Scientist: The starting design is a nanobody against an anti-anti-sigma factor from Lentzea, with both chains numbered sequentially.

Target: MRDGQSERLADCELTRADDRIAVTGEIDAANAGAIADRVCGALGGTVVVVDLRAVTFFSAAGVHVLRRIAAAARTSDTIVQVLCSSAVRHTARLCGVTELPGLVLDRSDRREPDPTGDREAPS

Nanobody: QVQLQESGGGLVQAGGSLRLSCAASGSIYSIRTMGWYRQAPGKEREFVATIKRNGETKYADSVKGRFTISRDNAKNTVYLQMNSLKPEDTAVYYCAVLASTREDPYRPTLYWGQGTQVTVSS

Predicted structure:
Amino acid sequence: MRDGQSERLADCELTRADDRIAVTGEIDAANAGAIADRVCGALGGTVVVVDLRAVTFFSAAGVHVLRRIAAAARTSDTIVQVLCSSAVRHTARLCGVTELPGLVLDRSDRREPDPTGDREAPS
Amino acid sequence: QVQLQESGGGLVQAGGSLRLSCAASGSIYSIRTMGWYRQAPGKEREFVATIKRNGETKYADSVKGRFTISRDNAKNTVYLQMNSLKPEDTAVYYCAVLASTREDPYRPTLYWGQGTQVTVSS
């Protein structure tokens, strides 16, 4: 995938620019393998940031994408930062993924604010 | 294990300069890539710069032209020269090193420093 290009993979779109690949939309079993292939292929070059902040759905198949990225980052001697949406953080936590060697997962101690602001239950 | 020690942070006026250093020590087998990340209060940790063993560098767009990363392989030390500092650069800066140990030489792991505060006043 060339710099400045975008590519649609089922219900998501990948965009590459300079030091990052951004994914917008949904990551699930239908596209996880293709997403991993594209991102891992780019890590030997200029890409050091994987931006998932616009990912609205992230299944357990997406966690396997993170694991593949971590392995590829180590192989390419690249430190890769993954910027996560609330959807990505939620599934990663449910799958018990708090750190992956070779990968900087962004960490948030707070969830993105609910748009209504008043639907939070006591916790 | 690998220990990272950052230094060089502090308070500086906007437009000023600082140089950060991070020295790696311990049971090092190989140091692959070294880098700098930063985190401002209430924000996510942000990529700043990396430098590979062969000298190849990468920078975040927000710091290109103002910051320069370099390394001294003989001292296992990475540097970040920060020029034309802005209040937006205020953060804790963390050193990150992808390295393997003599105990596990073929599996590089990412190591983090404790962080050094950089405060840029207007």

How does it sit?

Colleague: All the structures and changes in binding here are computed, not measured. The nanobody's framework residues Tyr37, Phe47 and Trp112 cover target strand residues Val49, Ile79, Gln81 and Val104, roughly one face of the protein, while CDR1 and CDR3 meet the loop around target Asp77.

Scientist: The first variant has A96S and L110I in CDR3. Ala96 grazes target Ile79, and Leu110 lies against target Ile79 and Val104. What happens?

Colleague: The pair is predicted to be tolerated, with no real change, so the starting design remains the template. The pose shifts: Ile110 meets target Gly102, Leu103 and Val104, and binder Arg45 gains a salt bridge to target Asp106. Ser96 still grazes the same residue, and isoleucine probably preserves leucine's hydrophobic role.

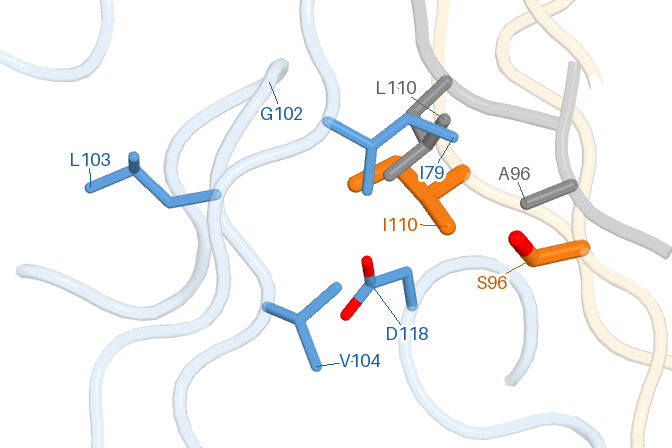
A96S and L110I near target Ile79 and Gly102 to Val104, with old side chains gray, new ones orange and target residues blue. In every panel, a dashed line is a polar contact in that particular model; the text follows the consensus of the predictions, so the two can differ.

Scientist: What about G35S in CDR1 with Y59T in CDR2? Neither original residue has a steady target contact.

Colleague: Predicted binding is stronger, and this becomes the template. Ser35 brushes target Ile79, Thr59 makes no lasting contact, and binder Lys52 gains a hydrogen bond to target Thr78. The effect may be indirect, and either replacement could be responsible.

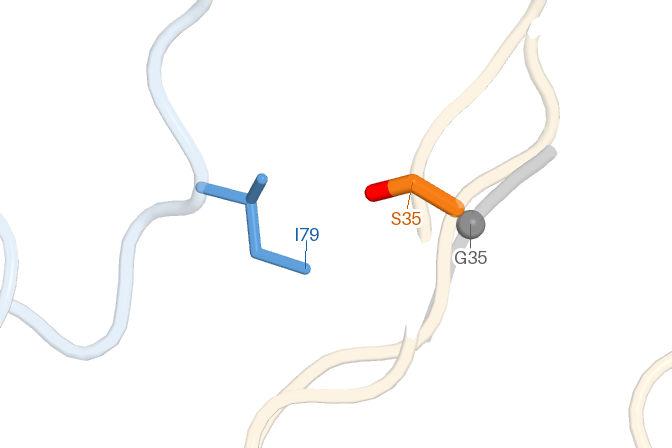
G35S beside target Ile79.

Scientist: Take S35D, L98F and P108I. Ser35 brushes target Ile79; in CDR3, Leu98 rests on target Asp77 and Ile79, and Pro108 skims target Arg74 and Pro101.

Colleague: Predicted affinity decreases sharply, and no reliable pose emerges. A charge beside hydrophobic Ile79, a bulky ring or a loosened loop could each contribute.

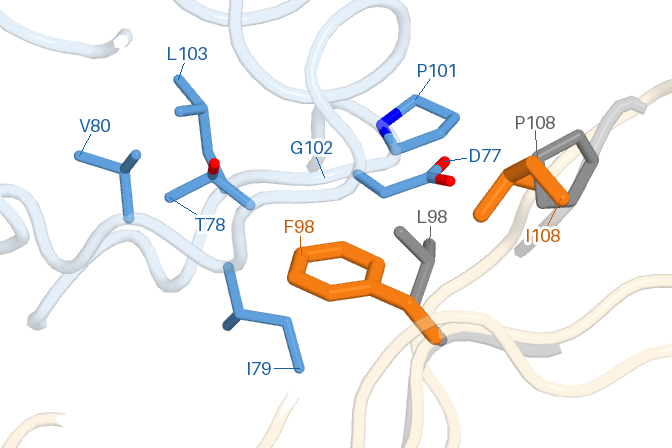
L98F and P108I laid onto the template's pose, near target Asp77 to Val80 and Pro101 to Leu103.

Scientist: And K52R with L110M? Lys52, in CDR2, hydrogen-bonds to target Thr78 and the Ser76 backbone; Leu110 covers target Ile79 and Val104.

Colleague: This is expected to be a much weaker binder, with no dependable placement. Both replacements keep their chemical class, so shape may matter here.

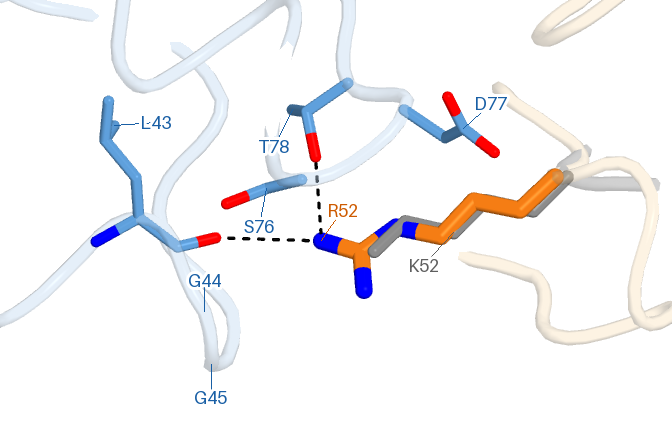
K52R near target Leu43 to Gly45 and Ser76 to Thr78.

Scientist: How do R32V, S35P and L110Y fare? Arg32, in CDR1, forms a salt bridge with target Asp77, while Ser35 and Leu110 adjoin target Ile79.

Colleague: They are predicted to be very damaging, leaving the pose uncertain. Proline might distort the binder's strand, or tyrosine crowd the interface.

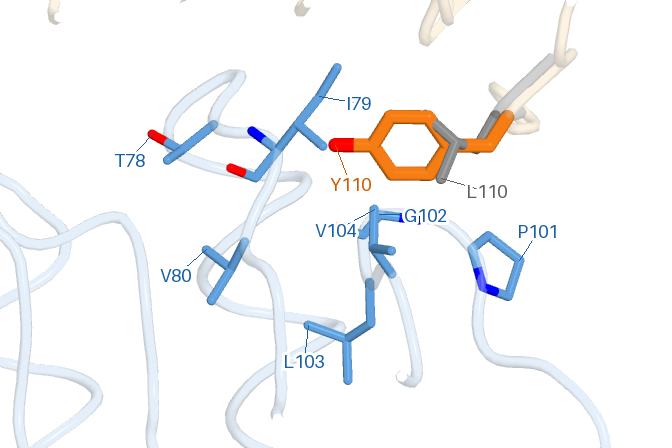
L110Y laid onto the template's pose, near target Ile79 and Gly102 to Val104.

Scientist: Consider E103D with L110I. The binder's Glu103, in CDR3, has no steady contact, and Leu110 still covers target Ile79 and Val104.

Colleague: Predicted affinity increases, and both are carried forward. Ile110 meets target Ile79, Gly102 and Leu103, while Asp103 remains unengaged. Binder Arg45 forms a salt bridge with target Asp106 and binder Lys58 reaches target Asp18, though binder Tyr37 leaves target Ile79 and Val104. The fit may be better overall, but L110I was part of a neutral pair earlier, so it cannot take sole credit.

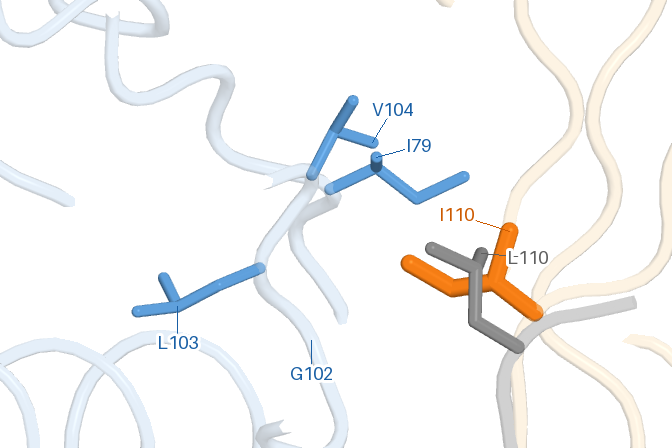
L110I beside target Ile79, Gly102, Leu103 and Val104.

Scientist: What of E56Q and L98T? Glu56, in CDR2, grazes target Gly44, and Leu98 rests on target Asp77 and Ile79.

Colleague: They are predicted to impair binding severely, and the pose is unresolved. Smaller, more polar threonine may cover Ile79 poorly.

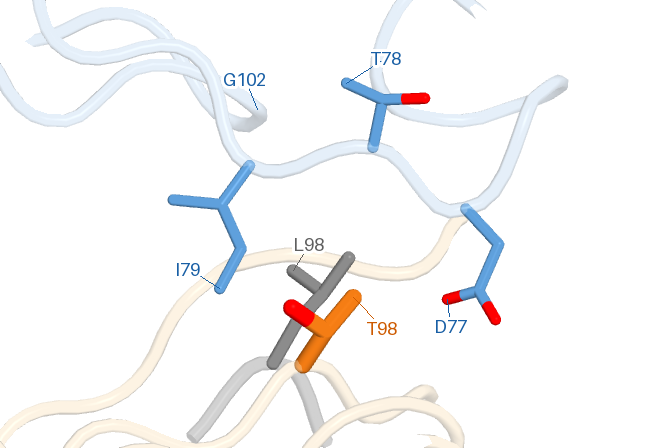
L98T near target Asp77 to Ile79 and Gly102.

Scientist: Then R32N and K58Y? Arg32 pairs with target Asp77. Lys58, in CDR2, pairs with target Asp18 and touches Asp19 and Val48.

Colleague: Predicted binding is weaker. Asn32 still touches Asp77, and binder Thr33 adds hydrogen bonding there. Tyr58 turns to target Gly45 and Thr46, hydrogen-bonding to the glycine backbone. The replaced residues' salt bridges disappear, but that alone need not explain the decline.

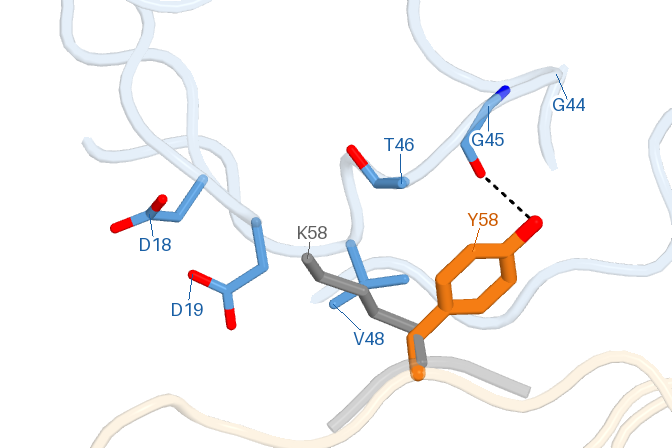
K58Y near target Asp18, Asp19, Gly45, Thr46 and Val48.

Scientist: Suppose S35G accompanies L98I, where both existing residues touch target Ile79.

Colleague: Predicted affinity falls steeply, with no trustworthy pose. Glycine was present in the starting design, which casts suspicion on isoleucine's different branching, although undoing Ser35 may also cost something.

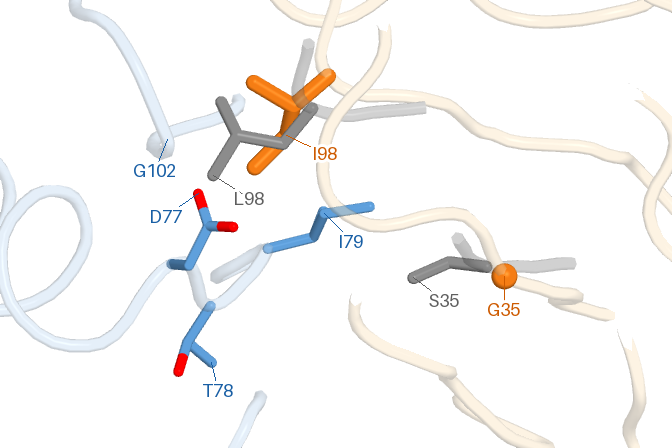
L98I and S35G near target Asp77 to Ile79 and Gly102.

Scientist: How about K52D and L98H? Lys52 now hydrogen-bonds to target Thr78 and the Gly44 and Ser76 backbones; Leu98 sits against target Asp77 and Ile79.

Colleague: Predicted binding is far weaker, and the placement is unclear. Aspartate cannot donate lysine's hydrogen bonds, and histidine is probably a poorer partner for Ile79.

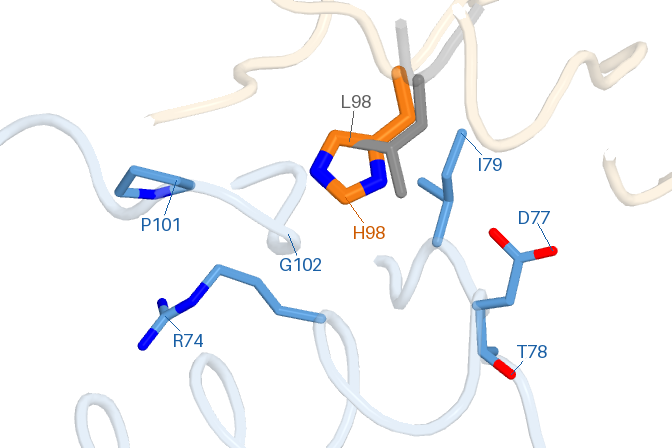
L98H near target Arg74, Asp77 and Ile79.

Scientist: And K58H with L98E, replacing the partners of target Asp18 and Ile79, respectively?

Colleague: The pair is predicted to be highly damaging, without a settled pose. Glutamate would bring negative charge beside target Asp77, a plausible source of repulsion.

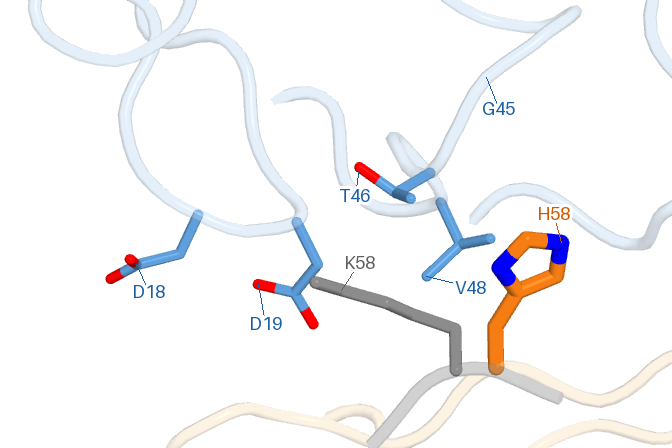
K58H near target Asp18, Asp19 and Val48.

Scientist: What if L98E comes with K58S instead, at those same contacts?

Colleague: That too is expected to be a far weaker binder, again lacking a credible pose. The shared glutamate is the likelier cause, though it is never seen alone.

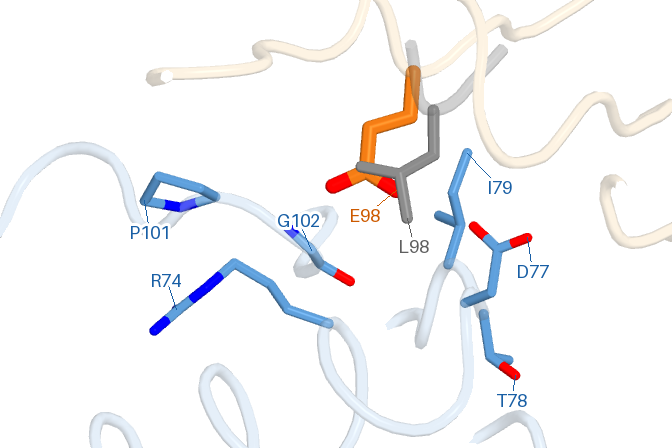
L98E near target Arg74, Asp77 and Ile79.

Scientist: In CDR1, what do R32Y and T33D do? Arg32 pairs with target Asp77, while Thr33 hydrogen-bonds to its backbone and touches target Ile79.

Colleague: Predicted affinity decreases greatly, and no pose is convincing. Aspartate lacks threonine's hydroxyl and methyl groups and may repel Asp77, with tyrosine offering no offsetting charge.

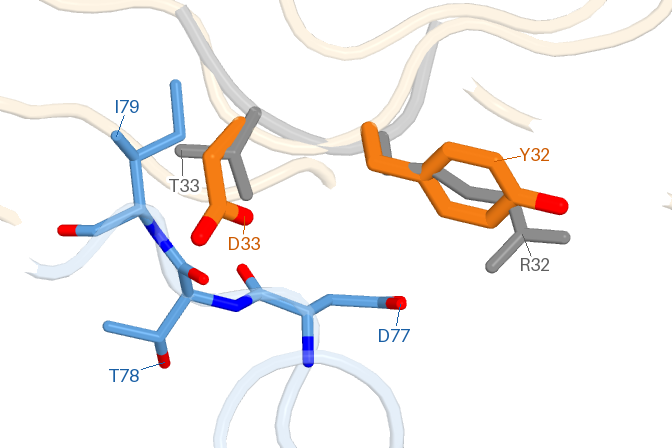
R32Y and T33D laid onto the template's pose, beside target Asp77 to Ile79.

Scientist: Take S35D with L98Y, again replacing neighbors of target Ile79.

Colleague: They are predicted to impair binding heavily, and the complex is poorly defined. This echoes the earlier aspartate and phenylalanine combination, so burying a charge or accommodating a ring may be the difficulty.

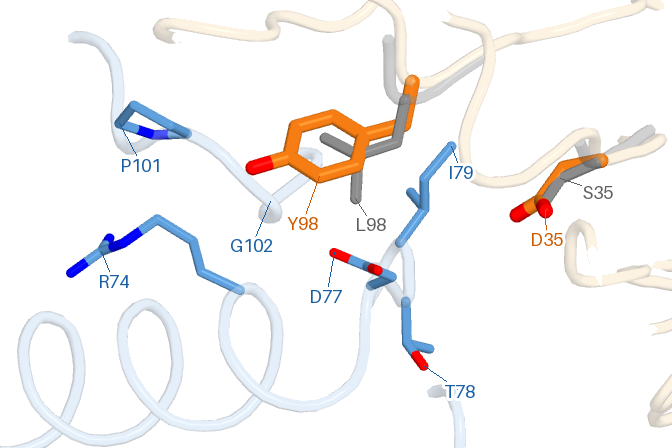
L98Y and S35D near target Asp77 to Ile79, Pro101 and Gly102.

Scientist: What about K52Y and E56R? Lys52 hydrogen-bonds to target Gly44, Ser76 and Thr78, and Glu56 skims that glycine.

Colleague: Predicted binding is much weaker. Tyr52 leans on Thr78 without the hydrogen bonds, and Arg56 finds no steady partner. A rigid ring probably cannot reach where lysine's amine does.

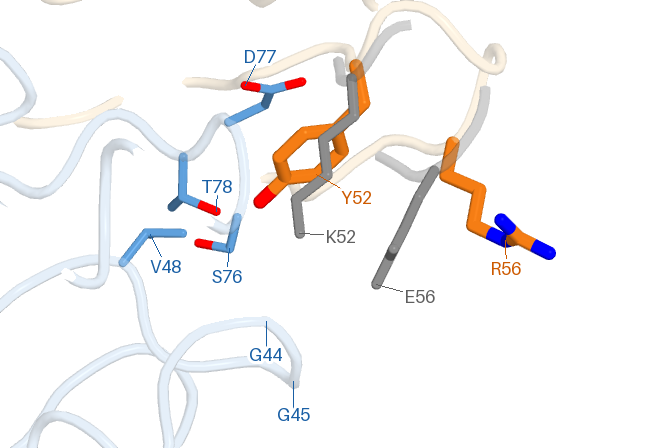
K52Y and E56R near target Gly44, Ser76 and Thr78.

Scientist: And K58D with L98Q? Lys58 pairs with target Asp18, and Leu98 covers target Asp77 and Ile79.

Colleague: The combination is predicted to be severely damaging, with no reliable pose. Aspartate would face target Asp18 and Asp19, while glutamine would put a polar amide against Ile79; either could hurt.

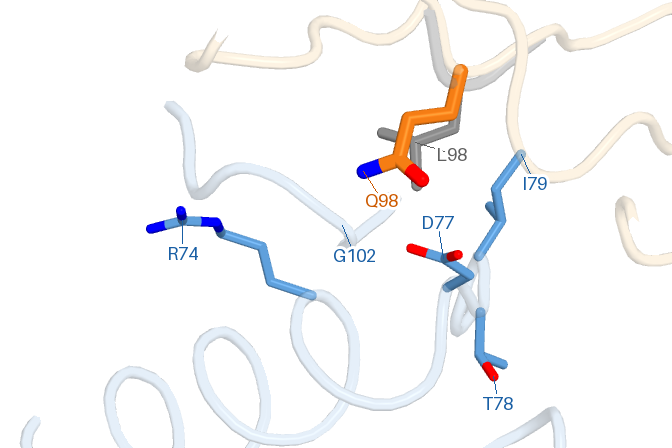
L98Q laid onto the template's pose, near target Arg74, Asp77 and Ile79.

Scientist: Consider K52R with R53G in CDR2. Lys52 hydrogen-bonds to target Gly44, Ser76 and Thr78, and the binder's Arg53 forms a salt bridge with target Asp77.

Colleague: Predicted affinity drops a long way. Arg52 keeps Thr78 but switches to the backbones of target Leu43 and Gly45; Gly53 has no steady contact. Binder Tyr37 regains target Ile79 and Val104, but binder Glu44 and Arg45 lose their salt bridges to target Arg53 and Asp106. That wider rearrangement may be the cost.

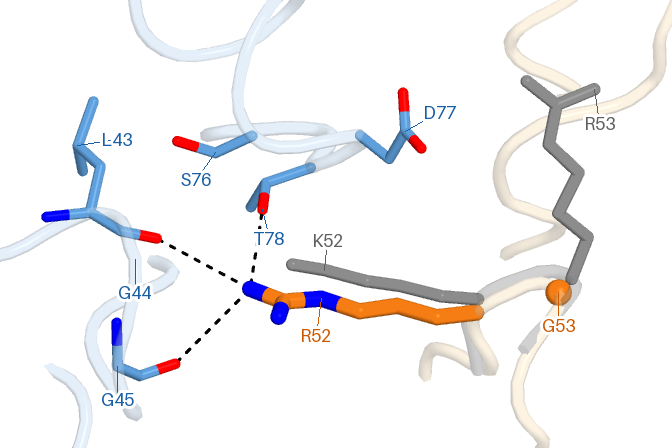
K52R and R53G near target Leu43 to Gly45 and Ser76 to Thr78.

Scientist: How do R32K, E56D and K58G fare? Arg32 pairs with target Asp77, Glu56 skims target Gly44, and Lys58 pairs with target Asp18.

Colleague: They are predicted to improve binding, giving a new template. The pose shifts and binder Tyr37 regains target Ile79. Lys32 touches Asp77 without a salt bridge, binder Arg53 loses its own bridge there, and Asp56 and Gly58 have no steady contacts. Those bridges seem dispensable in this combination, but the contacts do not readily explain the gain.

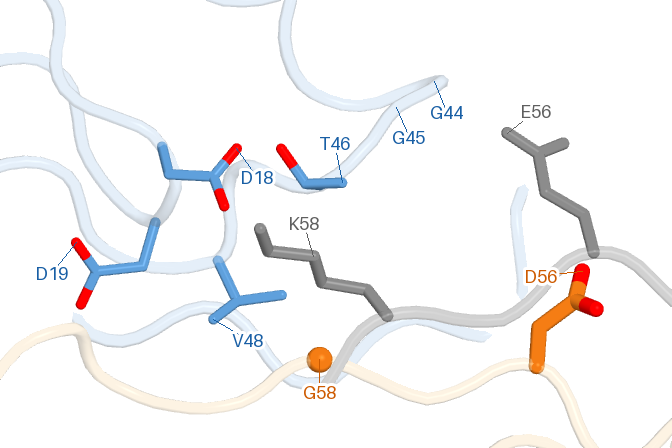
K58G and E56D near target Asp18, Asp19 and Gly44 to Thr46.

Scientist: Which design is best overall?

Colleague: That last one, carrying R32K, G35S, E56D, K58G, Y59T, E103D and L110I. It is expected to be a far stronger binder than the start, with a confidently modelled interface.

Final sequence: QVQLQESGGGLVQAGGSLRLSCAASGSIYSIKTMSWYRQAPGKEREFVATIKRNGDTGTADSVKGRFTISRDNAKNTVYLQMNSLKPEDTAVYYCAVLASTRDDPYRPTIYWGQGTQVTVSS

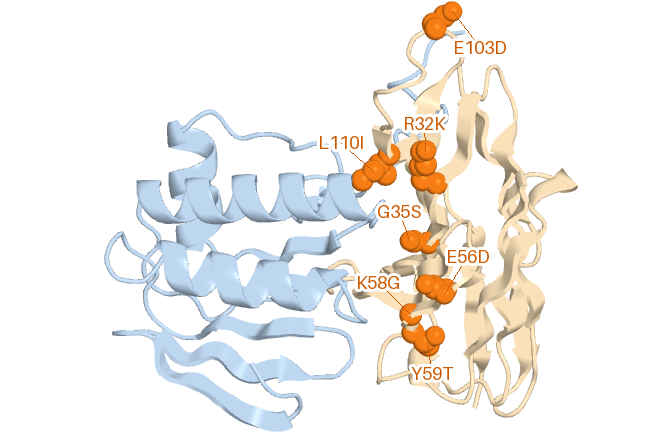
The final complex, with the target pale blue, the binder pale orange and side chains that differ from the start as orange spheres.

Scientist: So what does this target want from a binder?

Colleague: The predictions favor hydrophobic cover for its strands: Tyr37 and Leu98 on target Ile79, Phe47 on target Val48 and Val49, Ile110 on target Gly102 and Leu103, and Trp112 on target Val104. They favor hydrogen-bond donors at the Ser76 to Thr78 loop, supplied by binder Thr33 and Lys52. Binder Glu44, Arg45 and Lys64 provide complementary charges for target Arg53, Asp106 and Asp18, while positive charge at binder position 58 appears optional.

They disfavor acidic side chains near target Asp77 and Ile79, and any of the replacements tried for binder Leu98 or Lys52. Those always came with other changes, so keeping that leucine and lysine is an inference from a consistent pattern.